# Mutating a nanobody against an anti-sigma factor antagonist

The target was an anti-sigma factor antagonist from Amycolatopsis, and the binder was a nanobody, numbered here sequentially along its chain.

Target sequence: MATAETGFSLTVSDGARVVVTGELDLVTSPKLQEALAELVEAGTPAIEADLTGVTFFDSSALNVLLQTQKLVGEREVTLTISPSRQVRRVIDLTGVAEQFTLA

Starting design: QVQLQESGGGLVQAGGSLRLSCAASGNIGSILVIGWYRQAPGKEREFVAAISIIGRTDYADSVKGRFTISRDNAKNTVYLQMNSLKPEDTAVYYCASNGEKYWGQGTQVTVSS

The two are predicted to dock like this:
Amino acid sequence: MATAETGFSLTVSDGARVVVTGELDLVTSPKLQEALAELVEAGTPAIEADLTGVTFFDSSALNVLLQTQKLVGEREVTLTISPSRQVRRVIDLTGVAEQFTLA
Amino acid sequence: QVQLQESGGGLVQAGGSLRLSCAASGNIGSILVIGWYRQAPGKEREFVAAISIIGRTDYADSVKGRFTISRDNAKNTVYLQMNSLKPEDTAVYYCASNGEKYWGQGTQVTVSS
Repeated sequence: MATAETGFSLTVSDGARVVVTGELDLVTSPKLQEALAELVEAGTPAIEADLTGVTFFDSSALNVLLQTQKLVGEREVTLTISPSRQVRRVIDLTGVAEQFTLA
Repeated sequence: QVQLQESGGGLVQAGGSLRLSCAASGNIGSILVIGWYRQAPGKEREFVAAISIIGRTDYADSVKGRFTISRDNAKNTVYLQMNSLKPEDTAVYYCASNGEKYWGQGTQVTVSS
């Protein structure tokens, strides 16, 4: 189900892929956290976070990805992140790129 | 609710130097990266440089070795030191936050030959 607020959209496809469009901030990042956590808890072996449509990415959003990476590291689950240019710049310049599998 | 204010632009001869400032205010606690962009008349806005809260930097190839971005966390201010300026650097310079969401109003830099 897509959620739209100020151009924000989040959908889950094929039970393994979360697609986000728009801004990830304090208001919207909990929706991403919930979707990813549900996939981890379901035992999804390969989770894809498609963030190529993300236009804003702040510290709340980065924390969601770091927490999810910690969860998948405790299980036999993989997380692959497809970043937009804006997301990639934040990940690179905050020094955490090596913690993620980036597509 | 983030405000960015540029200053320090002006007219300078080729080979000269300018220092731009970007003062950030408001709810800045979530801002991880501040960058400089520029736009010449009739051209698209282009990336110049960025700096993160941990001090890592990135530069466009056209400015590497000539421009230096830095930050003063106590003043919530990011600086762009521009040396060896060329007429091609003439543009309105903007600072912007993460994901290019918050923008200043711009400061004009004009480099005469």

Nothing was measured in a laboratory: every structure and outcome was computed.

In the starting design, CDR1 residues L32 and V33 lay against a largely nonpolar helical surface formed by target L62, V90, L93 and T94, while binder S30 made a backbone hydrogen bond with target S59. In CDR2, I54 touched target T94, and S52 and R56 hydrogen-bonded to the backbones of target L93 and D92, respectively. In CDR3, N98 bonded to the backbone of target F57, K101 and Y102 leaned on target F56, and K101 paired with target E23. Binder E100 formed salt bridges with target R85 and R89, and framework residues Y37 and F47 also met that R89.

Each step mutated the working design, the best so far, and was compared with it.

1. The predicted verdict on I54→L + N98→L was greatly reduced binding. Binder L54 still touched target T94, but L98 shifted toward target R89 and gave up the hydrogen bond to target F57, which a leucine side chain cannot make. That loss may have mattered, although the mutations were not separated.

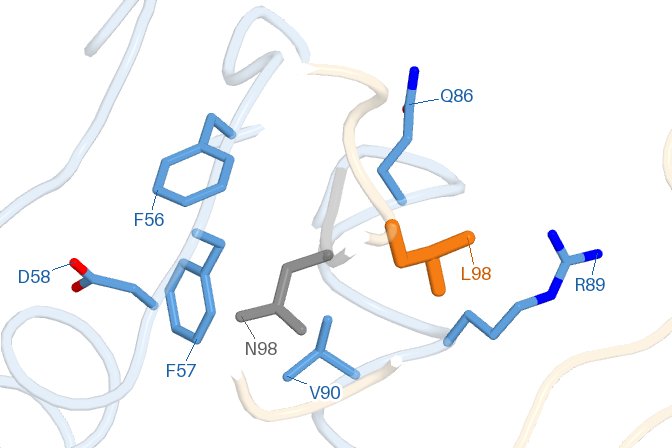
N98→L near target F57, R89 and V90, with the old side chain gray, the new one orange and target residues blue. In every panel, a dashed line is a polar contact in that particular model; a bond that most other predictions lack is treated as absent in the text.

2. With S30→G + L32→N, predicted binding improved, and this became the working design. Binder G30 kept the bond to target S59, which needs no side chain, while N32 touched only target S59 and T94. In CDR3, N98 and E100 gained backbone bonds with target F57 and T55, perhaps offsetting the lost leucine contacts.

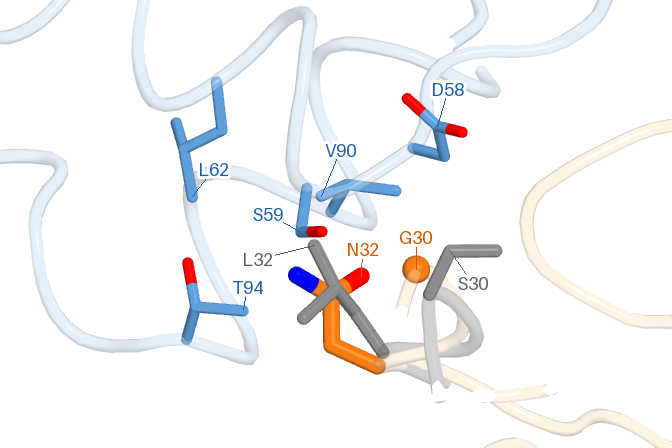
S30→G and L32→N near target D58, S59, L62, V90 and T94.

3. As for N98→Q, the binder ended up binding worse in the model. The longer amide reached target V90 and still bonded to F57, but the backbone-to-backbone bonds with target F57 and T55 disappeared. In this setting, asparagine seemed to seat CDR3 better against the target loop.

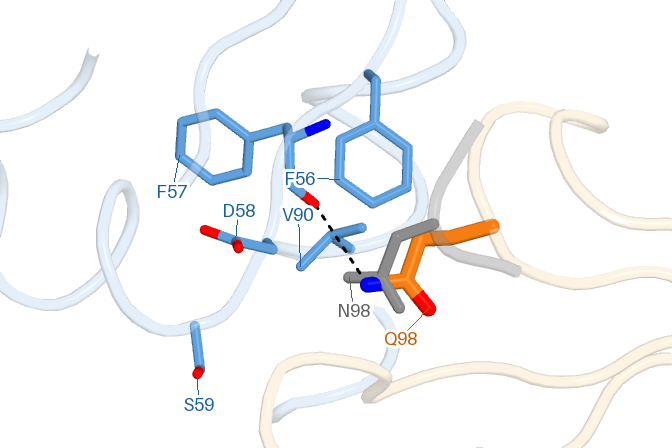
N98→Q near target F56, F57, D58 and V90.

4. The binder bearing G30→D + G99→S was expected to stick far less well than the working design. Both new residues added hydrogen bonds, but binder D30 brought its negative charge close to target D58, and binder N98 lost its backbone pairing with target F57. Repulsion plausibly contributed.

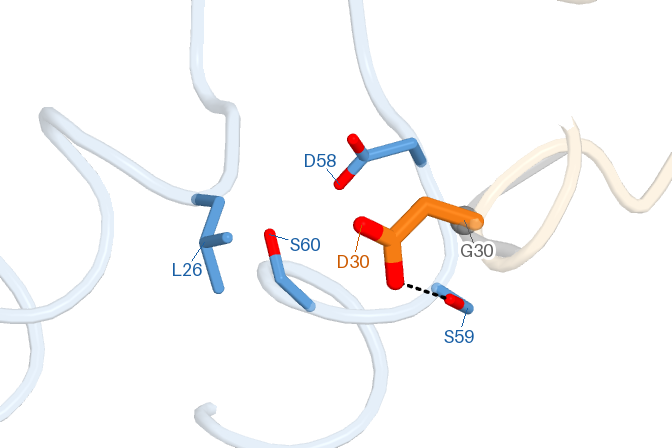
G30→D near target D58, S59 and S60.

5. In the modelled complex, the R56→G variant bound much less favorably, with no reliable placement on the target. The arginine had bonded to the backbone of target D92 and rested on L93 and G95. Glycine removed that whole side chain, suggesting that it had anchored CDR2 at the helix end.

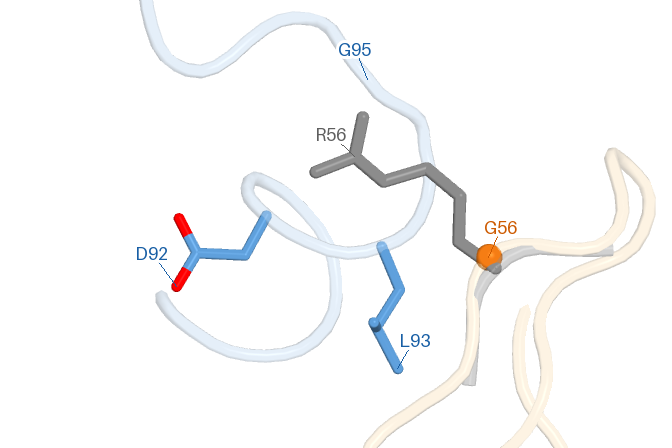
R56→G near target D92, L93 and G95.

6. The computed verdict on I54→V was sharply reduced binding. Valine, one carbon smaller, still touched target T94, yet CDR3 lost its backbone pairings with target F57 and T55. The local contact did not explain so large an effect, though the binder may have settled differently.

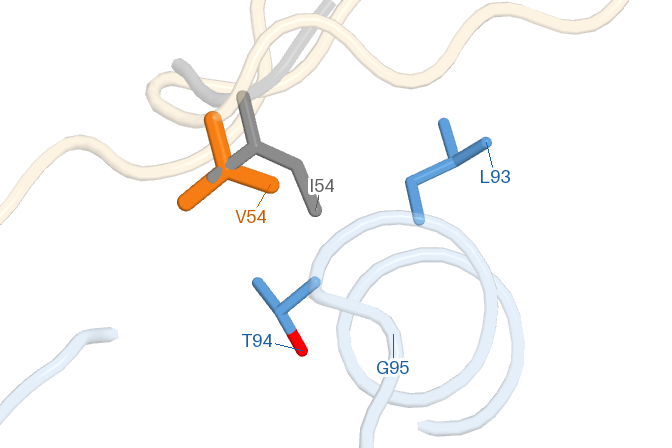
I54→V near target L93, T94 and G95.

7. With V33→I, predicted binding deteriorated greatly. Isoleucine met the same target residues, V90 and L93, but binder I31 moved into the interface and G30 lost its bond to target S59. The extra carbon probably displaced CDR1 from an already snug fit.

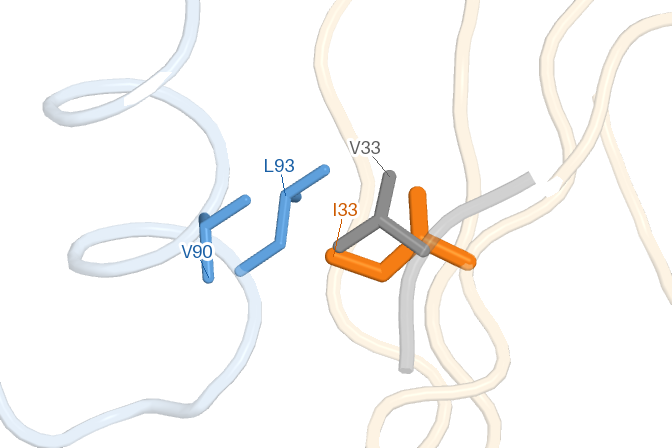
V33→I near target V90 and L93.

8. As for I54→V + R56→G, the binder was predicted to bind far worse, and its position became uncertain. Each mutation had been costly alone, and together they stripped side-chain bulk from CDR2 where it had covered target D92 to G95.

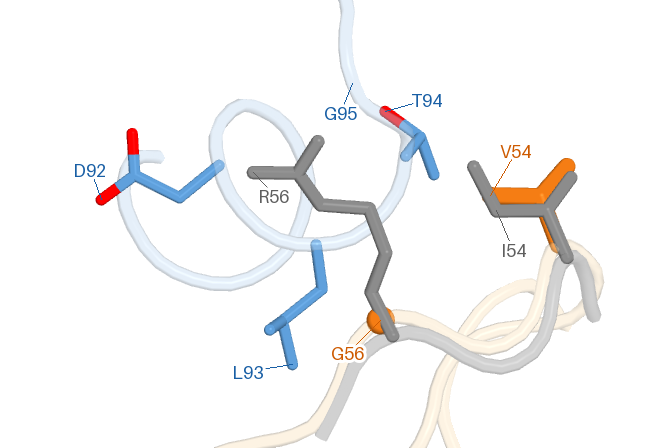
I54→V and R56→G near target D92, L93, T94 and G95.

9. The binder bearing N32→L + I53→N + N98→Q was expected to stick better, and it became the working design. The restored leucine regained nonpolar contact with target L62 and V90, binder N53 grazed target T94, and Q98 touched target F56 and V90 while bonding to F57. Since N98→Q alone had hurt in step 3, its companions either outweighed it or changed its fit.

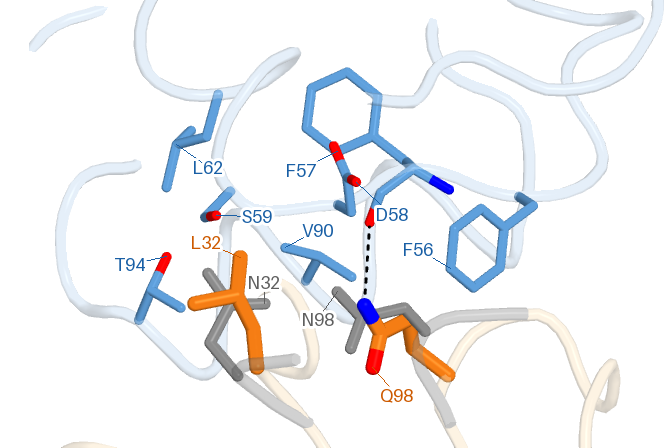
N32→L and N98→Q near target F56, F57, L62, V90 and T94.

10. In the model, the G30→Y + I31→F + G99→A variant bound much less favorably and found no dependable pose. Binder G30 had bonded to target S59, while I31 and G99 had only brushed the surface around target F56. Two aromatic rings may have crowded CDR1, but no mutation was isolated.

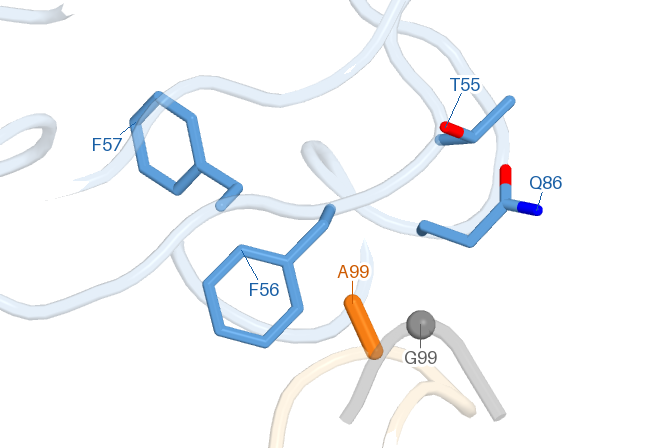
G99→A near target T55, F56, F57 and Q86.

11. The predicted verdict on G30→S + Q98→N + K101→R was greatly reduced binding. Binder S30 kept the bond to target S59, N98 paired with the backbone of target F57 but left V90, and R101 formed salt bridges with target E23 and D25. These reasonable-looking contacts did not account for the drop.

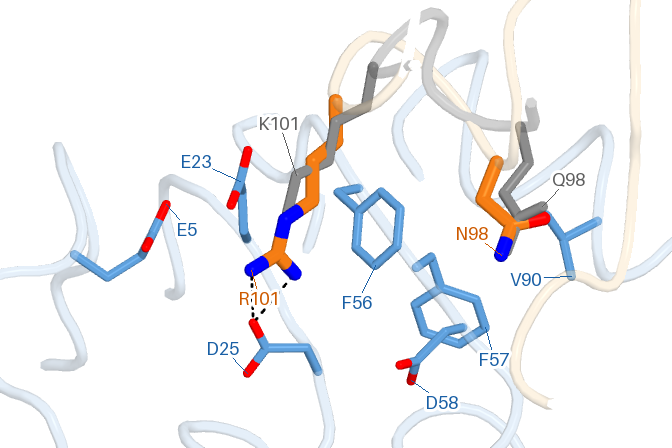
Q98→N and K101→R near target E23, D25, F56, F57 and V90.

12. With L32→A + I54→Y + K101→Q, computed binding deteriorated steeply, leaving no trustworthy pose. Alanine cut back the side chain covering target L62 and V90, tyrosine added bulk where isoleucine had met target T94, and glutamine removed the charge paired with target E23. Any of these could have contributed.

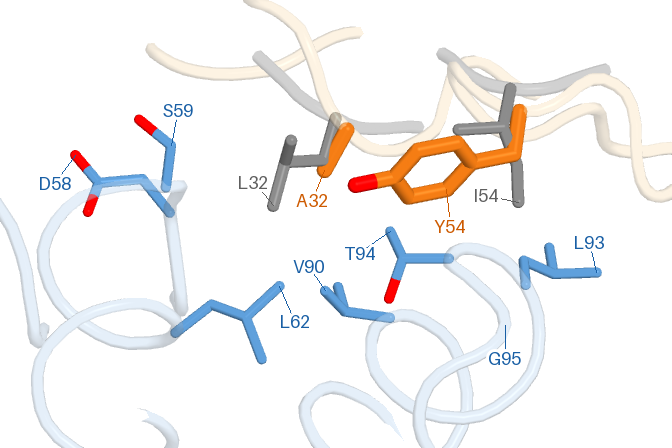
L32→A and I54→Y, laid onto the earlier design's pose, near target L62, V90, L93 and T94.

13. As for L32→I + V33→W + D58→T, the binder ended up binding far worse in the model. Binder I32 missed target L62 and T94, W33 traded target V90 for R89, and binder T58 touched target L93. Binder Q98 lost its bond to target F57, so the bulky tryptophan may have unseated the interface.

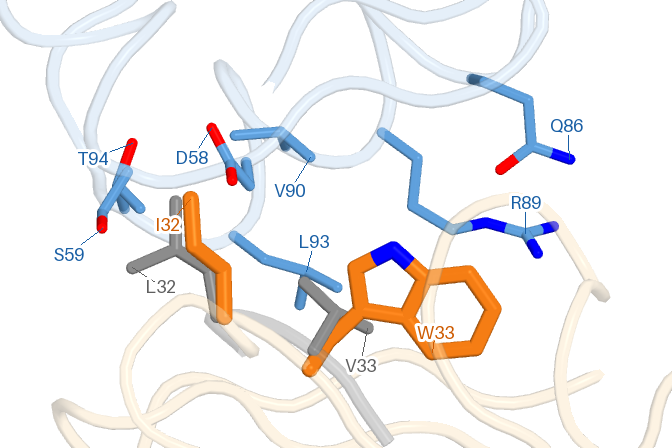
L32→I and V33→W near target S59, R89, V90 and L93.

14. The binder bearing L32→F + I54→R + Y102→F was expected to stick far less well and could not be placed with confidence. A ring replaced the leucine against target L62 and V90, a charge replaced the isoleucine at target T94, and the tyrosine beside target F56 lost its hydroxyl. Their individual effects remained unknown.

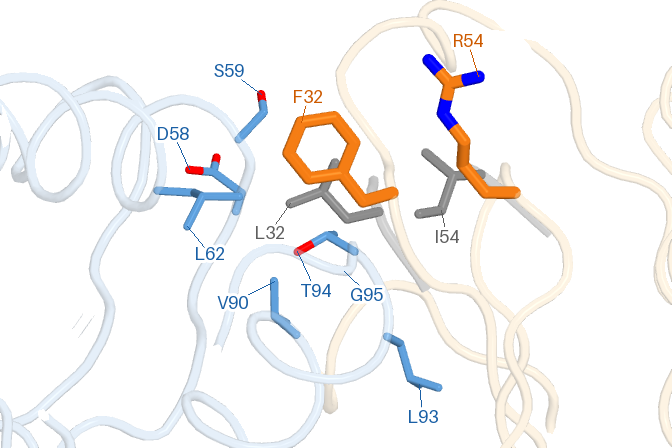
L32→F and I54→R near target L62, V90, L93 and T94.

15. In the modelled complex, the V33→I + Q98→D variant bound much less favorably. Binder I33 kept contact with target V90 and L93, but D98 only skimmed target F56 to D58 and made no bond to F57. V33→I had already been costly alone, so the aspartate's share was unclear.

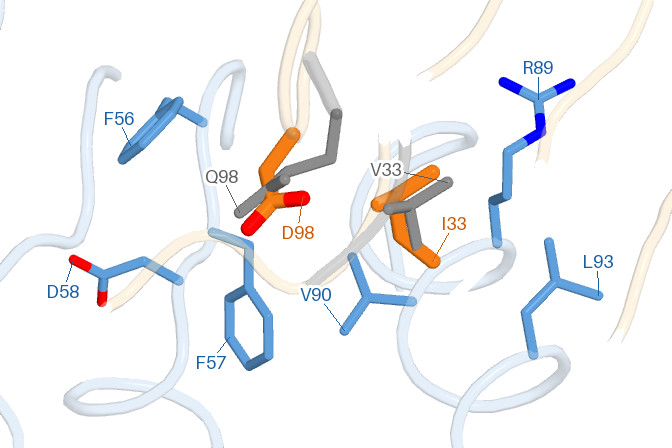
V33→I and Q98→D near target F56, F57, D58, V90 and L93.

16. The computed verdict on G99→L was improved binding, and the mutation was carried forward. Glycine had scarcely reached the target, whereas leucine nestled against target T55, F56, F57 and Q86, probably burying nonpolar surface that had been left open. Binder G29 also gained a backbone hydrogen bond to target S59, while binder E100 lost its salt bridge with target R85.

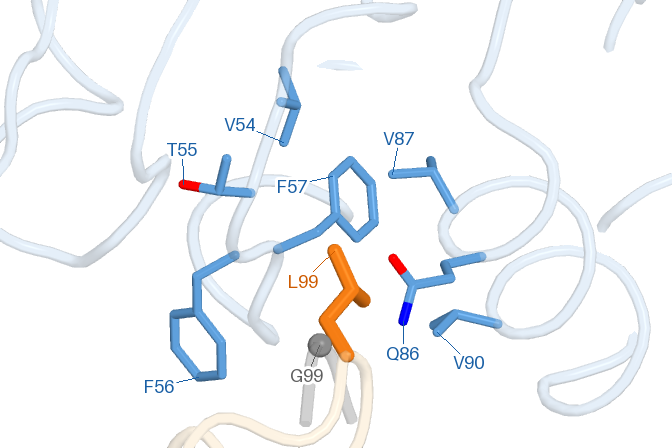
G99→L near target T55, F56, F57 and Q86.

17. With Q98→D, predicted binding deteriorated greatly. As in step 15, the hydrogen bond to target F57 and the contact with V90 vanished. Aspartate is shorter than glutamine, cannot donate a side-chain hydrogen bond when charged, and sat near the acidic target D58, all plausible reasons for the loss.

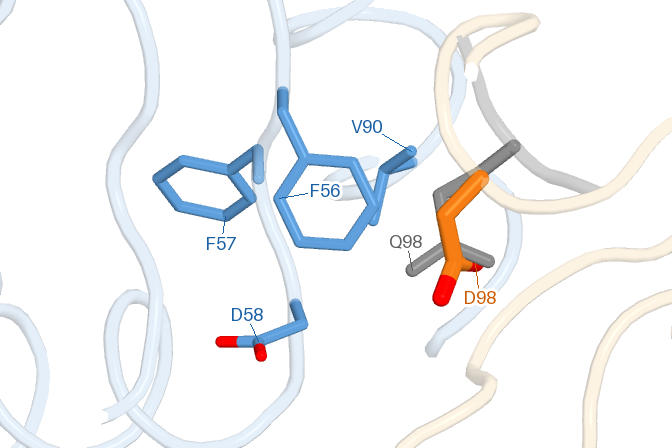
Q98→D near target F56, F57, D58 and V90.

18. As for K101→R, the binder was predicted to bind far worse. Arginine kept the salt bridge with target E23 and the contact with F56, but binder Q98 and G29 lost their bonds to target F57 and S59. The larger charged group may have shifted the binder, and it could also have contributed in step 11.

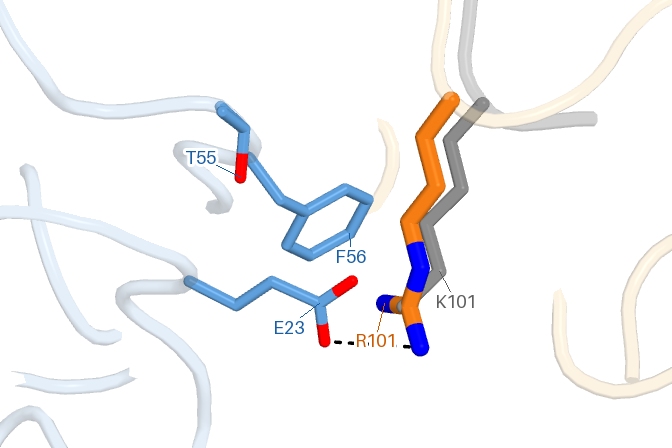
K101→R near target E23, T55 and F56.

The best design overall came from step 16. It differed from the start by S30→G + I53→N + N98→Q + G99→L, had a confidently modelled interface, and was predicted to bind far better.

Final design: QVQLQESGGGLVQAGGSLRLSCAASGNIGGILVIGWYRQAPGKEREFVAAISNIGRTDYADSVKGRFTISRDNAKNTVYLQMNSLKPEDTAVYYCASQLEKYWGQGTQVTVSS

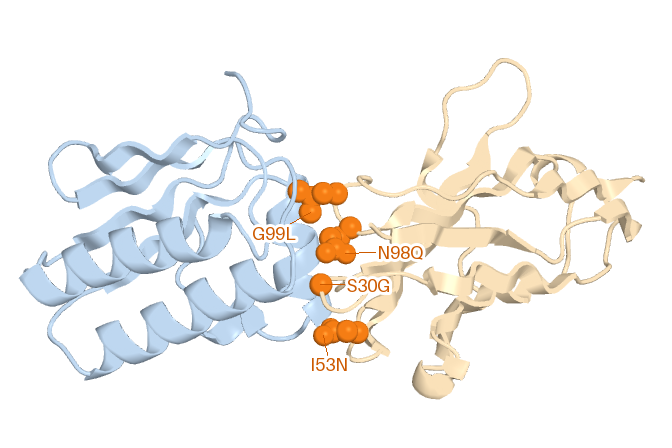
The final complex, with the target pale blue, the binder pale orange and side chains that differ from the start as orange spheres.

Against the target's helical surface of L62, V90, L93 and T94, the predictions favored closely fitted aliphatic residues: binder L32, V33 and I54. The last two tolerated not even a one-carbon change, whereas asparagine at 32 was workable in one combination. Binder R56 appeared to be needed at the helix end by target D92.

Along the target loop from T55 to F57, they favored leucine at binder position 99 and a neutral amide at 98 that could bond to the F57 backbone, with the choice of asparagine or glutamine apparently depending on other mutations. Lysine suited position 101, opposite target E23, and glycine at 30 kept the backbone bond to target S59.

The predictions argued against acidic residues near target D58, shortening binder R56, replacing K101 with arginine and, less certainly, adding aromatic bulk to CDR1. Keeping a residue's own contacts was often not enough when hydrogen bonds elsewhere in the interface were lost.